# Fitting a nanobody to HisH

A protein surface that mixes charged side chains, hydrophobic groups and exposed backbone poses a chemical problem: a binder must cover the greasy parts without leaving polar groups buried and unpaired. Here that surface belongs to imidazole glycerol phosphate synthase subunit HisH from the Terrabacteria group, possibly a single domain of it, and the binder is a 124-residue nanobody. All structures are computed, and each mutation's effect is inferred from how a structure prediction model rates the interface, with nothing measured.

Target sequence: MCLAVPAKVVEIKDQLAAVELNGVRRAASLMLLPEAKLGDYVLVHAGFAMQIVEAEEAERIEALRAEMRGAPRTVEHIL

Starting nanobody: QVQLVESGGGLVQAGGSLRLSCAASERGWKIESMGWFRQAPGKEREFVAAIDLDDGSTDYADSVKGRFTISRDNNKNTISLQMNSLKPEDTAVYYCAAIAVAIDSGEFIPSMHWGQGTQVTVSS

The two are predicted to dock like this:
């Protein structure tokens, strides 16, 4: 199971955002979440922002993702 | 700078399968994710599937889950869309899309790029 990546929206131009997690920026499309604004925390899945979440939820999801990095992870589509 | 070339579209009977491919060529850009959108006559372009090129995670529109599979080629910025159990409602022009950032920029500059589209027609 792949979890969505929580990140903070730090720049927006048109329907593209720069989002940031732990000091690392990624591009994310806002085509599926046009209501997102600067400073929002969003869940990003496969390059697309899918949902706005509260900062506490974003922290909880990131903690779960970090824990899962230590677990055995088989090839991409077998988990 | 980013060029996307789709292939694999065509005519198929309902219940059949098609496999689309999209090859990305890049000069001066890092492609972070790729995906597929589609547009049927008289409708807005809609999301179909996407894949993150770093960690391989995928996402699908509800209407295609369980029938379509997006995948990447191990050695290139090439993605495929395996479309099974096709329905007449899947008839559309399918567009490849890529989300990329400029290489060697002092600023983070994201950009979205589109292919020219490939027609998929599903007959009853």
């Amino acid at each position: 199971m792949c979890l969505a990546v929580p990140a903070k929206v730090v720049e927006i131009k048109d329907q593209l955002a720069a989002v940031e997690l732990n000091g690392v920026r990624r591009a994310a499309s806002l085509m599926l979440l046009p209501e997102a604004k600067l400073g929002d925390y969003v869940l990003v899945h496969a390059g697309f922002a899918m949902q706005i979440v509260e900062a506490e939820e974003a922290e909880r999801i990131e903690a779960l993702r970090a824990e899962m990095r230590g677990a055995p992870r088989t090839v991409e589509h077998i988990l | 700078q980013v060029q996307l070339v789709e292939s694999g579209g065509g005519l198929v009977q309902a219940g059949g399968s098609l496999r689309l491919s999209c090859a990305a060529s890049e000069r001066g850009w890092k492609i972070e994710s790729m995906g597929w959108f589609r547009q049927a006559p008289g409708k807005e372009r809609e999301f179909v599937a996407a894949i993150d090129l770093d960690d391989g995670s995928t996402d699908y529109a509800d209407s295609v889950k369980g029938r379509f599979t997006i995948s990447r080629d191990n050695n290139k910025n090439t993605i495929s869309l395996q479309m099974n159990s096709l329905k007449p409602e899947d008839t559309a022009v399918y567009y490849c899309a890529a989300i990329a950032v400029a290489i060697d920029s002092g600023e983070f500059i994201p950009s979205m790029h589109w292919g020219q589209g490939t027609q998929v027609t599903v007959s009853s």

Numbering runs sequentially along each chain, without an antibody scheme. Each design makes one mutation in the nanobody and is compared with the working design, the best up to that point.

## The strands around target R26 and A27

E32Q, in CDR1, makes the nanobody far more likely to bind, by the model. The glutamate packs against target R26, forms a salt bridge with it and hydrogen bonds to the backbone of target A27. Glutamine keeps the backbone bond, trades the salt bridge for a hydrogen bond and also packs on A27. Binder D52 and D54 already pair with R26, so a neutral amide may fit better than another buried charge. E32Q joins the working design.

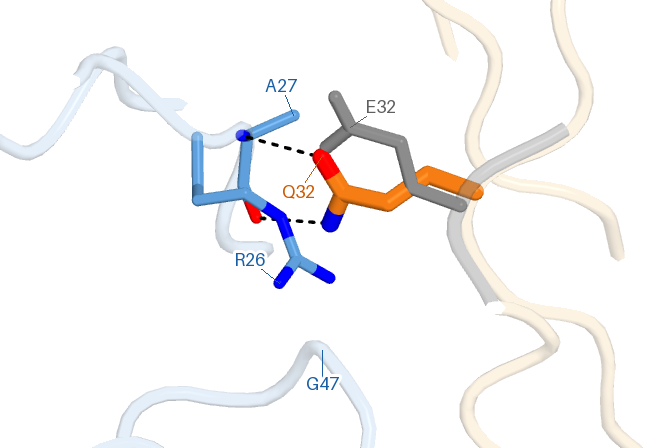
E32Q beside target R26 and A27, with the old side chain gray, the new one orange and target residues blue. Here and below, any dashes link polar atoms that lie close in one sampled model; only those that persist from model to model count as bonds in the text.

With P110M, in CDR3, the predicted likelihood of binding rises. Proline touches target L16 and A27, while methionine also reaches E11, A17 and A18. Its long, flexible side chain probably covers this largely nonpolar strand surface better, even though binder Q32 loses its hydrogen bond to R26. P110M is carried forward.

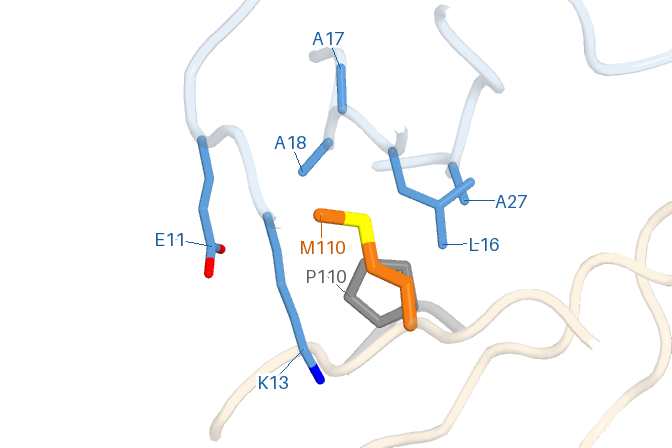
P110M with target E11, L16, A17, A18 and A27.

## CDR2 facing target H45 and R26

D59G leaves the model's view of binding essentially unchanged. Aspartate packs on target H45 and M50, whereas glycine only grazes H45 and A46. The aspartate appears to offer little net benefit, but it stays for now.

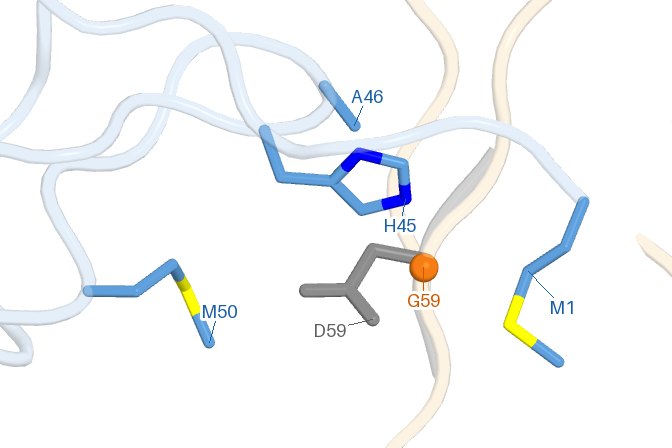
D59G near target H45, A46 and M50.

The model finds D52L far less likely to bind. Aspartate forms a salt bridge with target R26, while leucine makes only glancing contact with R26 and A46. A hydrocarbon cannot balance the arginine's charge, which probably explains the loss. D52 remains.

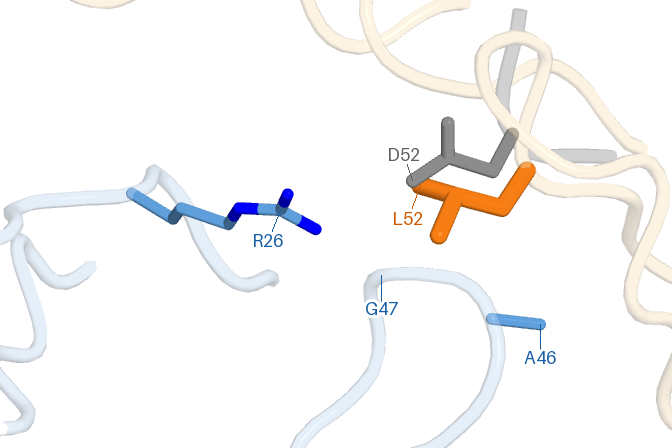
D52L beside target R26 and A46.

## CDR3 across the strands and target F48

F108Y lowers the predicted chance of binding. Phenylalanine lies against target A18, R25, R26 and A27. Tyrosine keeps the first two contacts and hydrogen bonds to the A27 backbone, but no longer packs on R26 or A27. Satisfying the hydroxyl may pull the ring out of place, and the mutation is dropped.

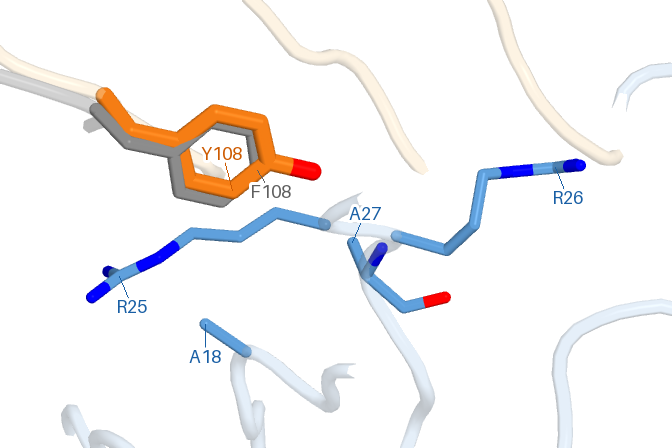
F108Y against target A18, R25, R26 and A27.

M112T is less likely to bind, by the model. Methionine spans a hydrophobic patch of target L16, M31 and F48, while threonine just brushes L16. The short, polar side chain presumably leaves the patch uncovered, so methionine stays.

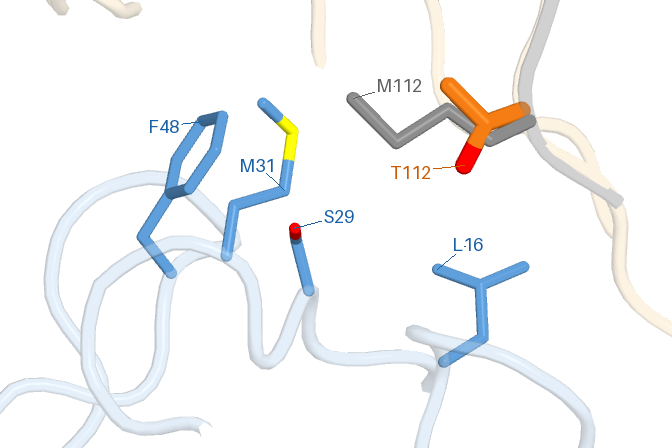
M112T with target L16, M31 and F48.

M112Y is predicted to bind about as readily as the working design. Tyrosine loses target F48 but keeps L16 and M31, adds packing on Q15 and S29, and hydrogen bonds to S29. A different large side chain can apparently do this job, though without a gain it is not adopted.

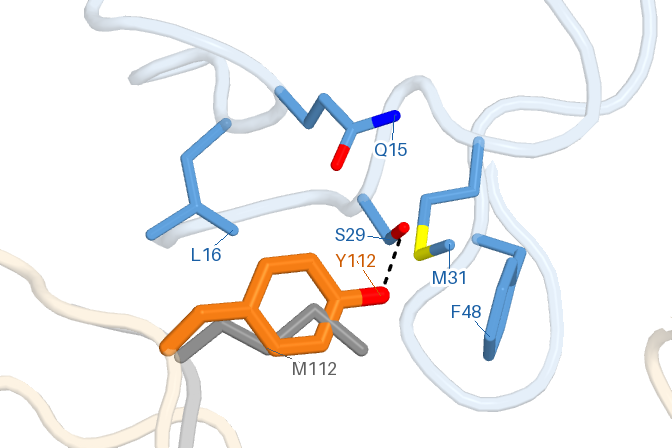
M112Y among target Q15, L16, S29, M31 and F48.

## CDR2 along the edge of the site

By the model, D59T is more likely to bind. Threonine keeps the packing on target H45 and gives up M50, while binder S33 gains a hydrogen bond to the backbone of target A46. Since glycine brought no gain, removing the charge seems insufficient by itself. A small neutral side chain that still rests on H45 may help seat the neighbouring loops. D59T enters the working design.

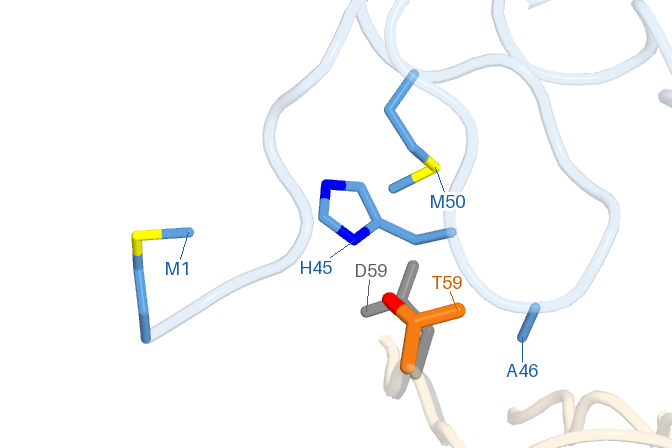
D59T near target H45, A46 and M50.

D55N makes no appreciable difference to predicted binding. Neither aspartate nor asparagine holds a steady contact with the target, so the charge here probably matters little. D55 is kept.

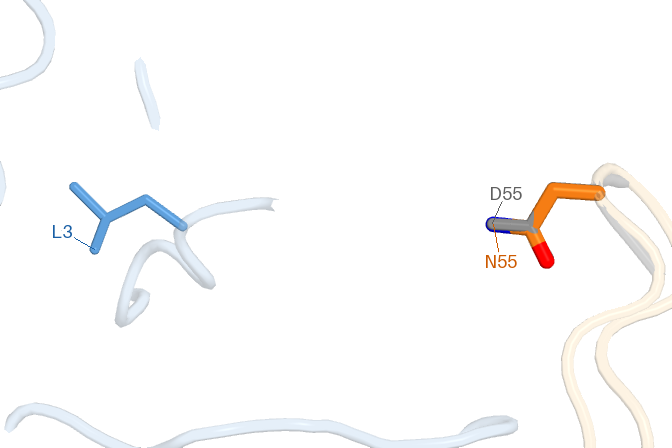
D55N with target L3.

## The central strands and the target's A46–G47 loop

For F108L, the modelled likelihood of binding holds about level. Leucine gives up the ring's contacts with target A18 and A27 but still packs on R25 and R26. Together with the tyrosine result, this suggests that nonpolar contact with R26 matters more than aromaticity. The working design retains phenylalanine.

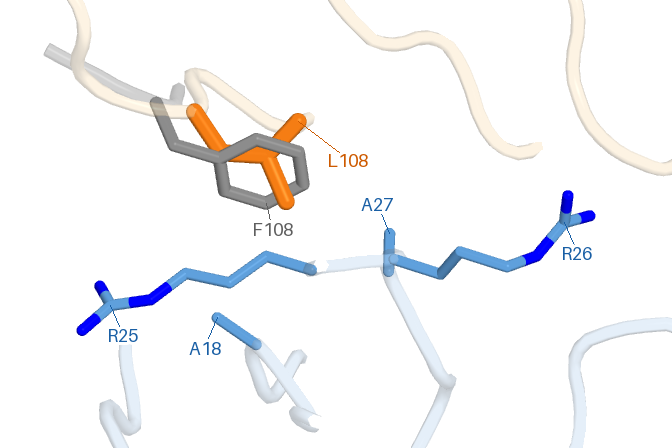
F108L against target A18, R25, R26 and A27.

I99G, in CDR3, sharply reduces the predicted chance of binding. Isoleucine packs on target L16, S29 and G47, and glycine has no lasting contact. Binder S33 also loses its bond to A46, and T59 its packing on H45, as other CDR2 contacts form. A cavity here probably lets the interface shift, and the mutation is rejected.

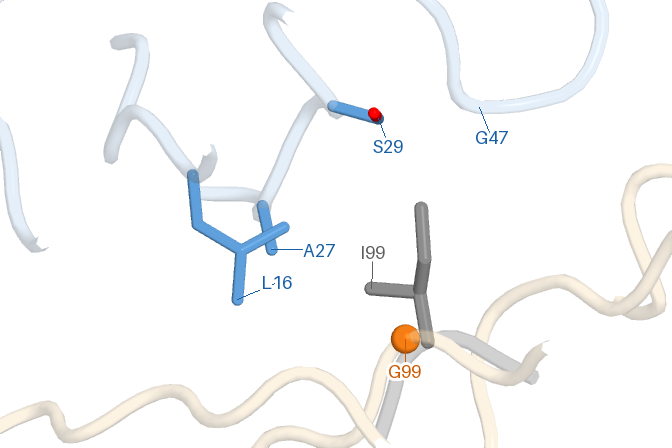
I99G with target L16, S29 and G47.

D52P comes out less likely to bind in the model and is set aside. Proline packs on target A46 but loses the salt bridge to R26, again pointing to a need for the acid. The new packing may explain why it costs less than leucine.

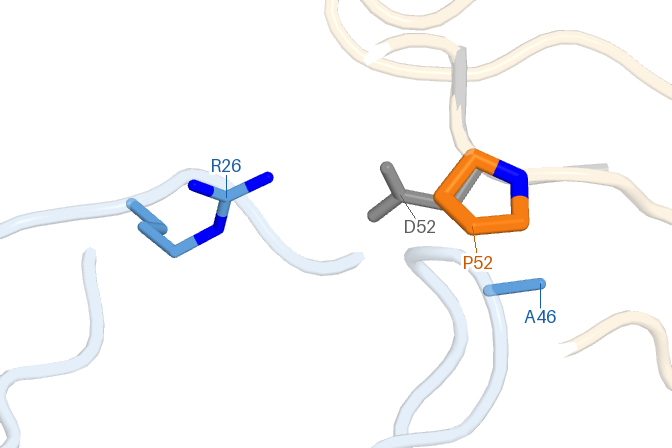
D52P beside target R26 and A46.

With S33G, in CDR1, binding becomes far less likely, by the model. Serine hydrogen bonds to the backbone of target A46, whereas glycine makes no stable contact, and binder M112 loses its packing on target M31. The small hydroxyl appears to be an anchor, though glycine may also loosen the loop. S33 stays.

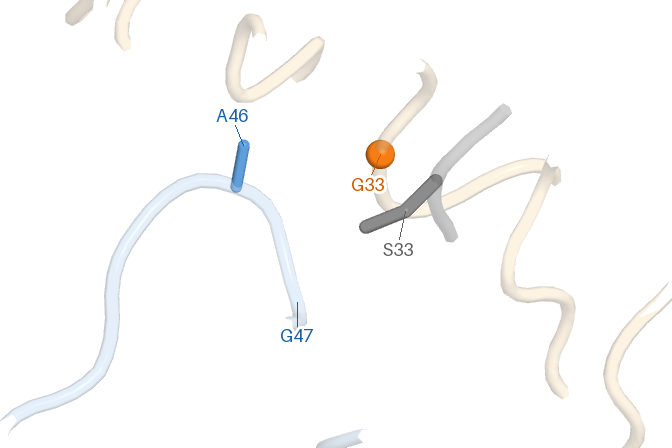
S33G next to target A46 and G47.

The model rates I99Y far less likely to bind. Tyrosine keeps target L16 and S29, hydrogen bonds to S29 and reaches F48, but it loses G47, and binder M112 loses its own contact with F48. The ring may be too bulky for the space, displacing a neighbour despite its new contacts. It is not kept.

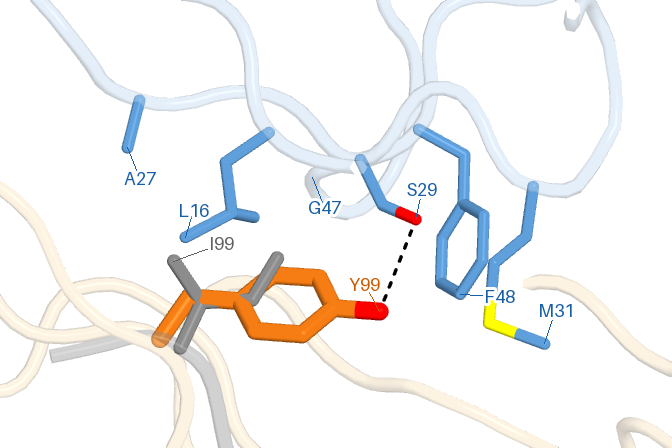
I99Y among target L16, S29, G47 and F48.

Q32N reduces the modelled likelihood of binding. Glutamine packs on target R26 and A27 and hydrogen bonds to the A27 backbone, while asparagine scarcely reaches either residue. The same amide on a chain one carbon shorter seems unable to span the gap, so Q32 remains.

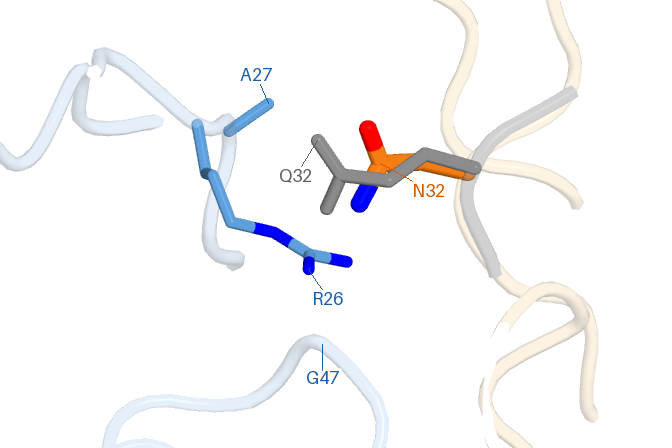
Q32N beside target R26 and A27.

I99T is also less likely to bind, by the model, and is discarded. Threonine retains target L16 but loses S29 and G47, and the bond from binder S33 to A46 disappears. It shares isoleucine's branching but is smaller and more polar, so it probably fills the space only partly.

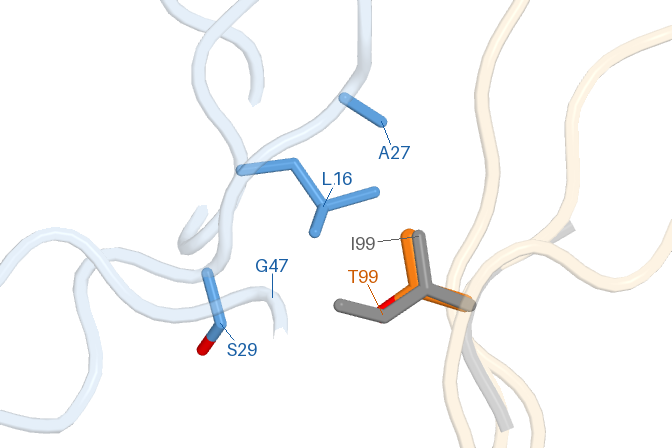
I99T with target L16, S29 and G47.

## CDR1 and CDR2 around target R26

Under Q32Y, the predicted chance of binding falls steeply. Tyrosine packs on target R26 but loses both the packing on A27 and the backbone hydrogen bond. A rigid ring seems unable to place its polar group where glutamine does, and Q32 is retained.

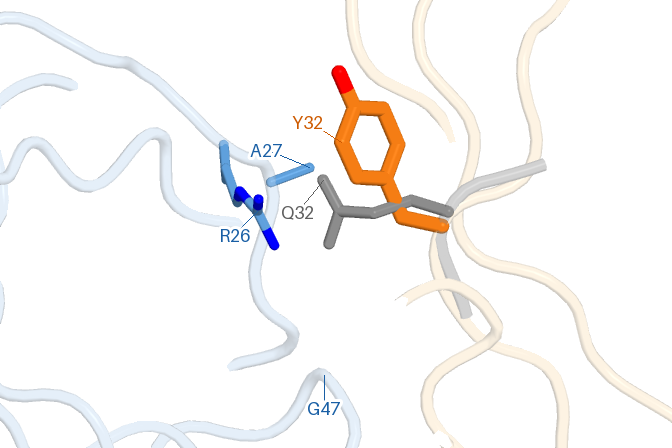
Q32Y beside target R26 and A27.

D52E is about as likely to bind as the working design, by the model. Glutamate preserves the salt bridge to target R26, although binder D54 loses its own. Charge appears to matter more than exact length at position 52, and aspartate stays.

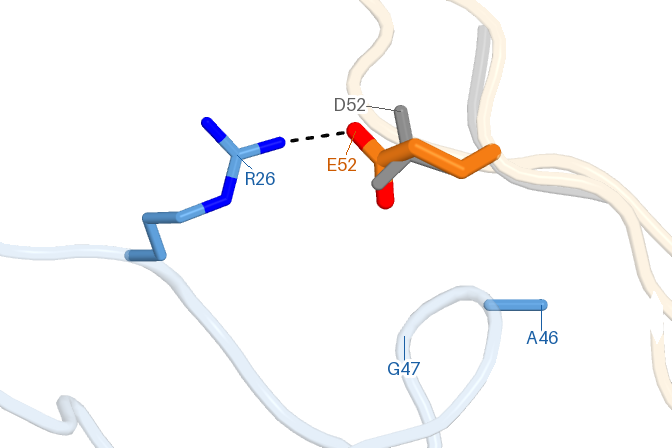
D52E with target R26 and A46.

## What this surface asks of a binder

The best design carries E32Q, D59T and P110M. The model is confident in its interface and finds it far more likely to bind than the starting nanobody.

Final nanobody: QVQLVESGGGLVQAGGSLRLSCAASERGWKIQSMGWFRQAPGKEREFVAAIDLDDGSTTYADSVKGRFTISRDNNKNTISLQMNSLKPEDTAVYYCAAIAVAIDSGEFIMSMHWGQGTQVTVSS

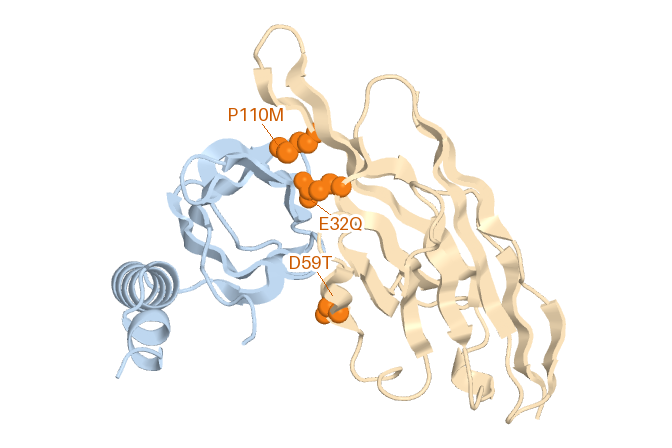
The final complex, with the target pale blue, the nanobody pale orange and side chains that differ from the start as orange spheres.

The predictions favor a few well-placed polar groups: an acid at binder position 52 for target R26, glutamine at 32 to reach the A27 backbone, and serine at 33 for the A46 backbone. Against target H45, they prefer threonine at 59.

Around these, they favor fitted hydrophobic packing. Isoleucine at 99 sits among target L16, S29 and G47, methionine at 110 covers L16 through A18, phenylalanine or leucine at 108 lies against R25 and R26, and methionine or tyrosine at 112 covers L16 and M31. The framework residues F37, F47 and W114, never varied here, pack on the target's M31, L32 and F48 patch.

The predictions disfavor losing the acid at 52 or the hydroxyl at 33, a charged, shorter or aromatic residue at 32, a smaller or much bulkier one at 99, and a short polar one at 112. An added hydrogen bond, as with tyrosine at 99 or 108, is no guarantee of better predicted binding when existing packing is lost.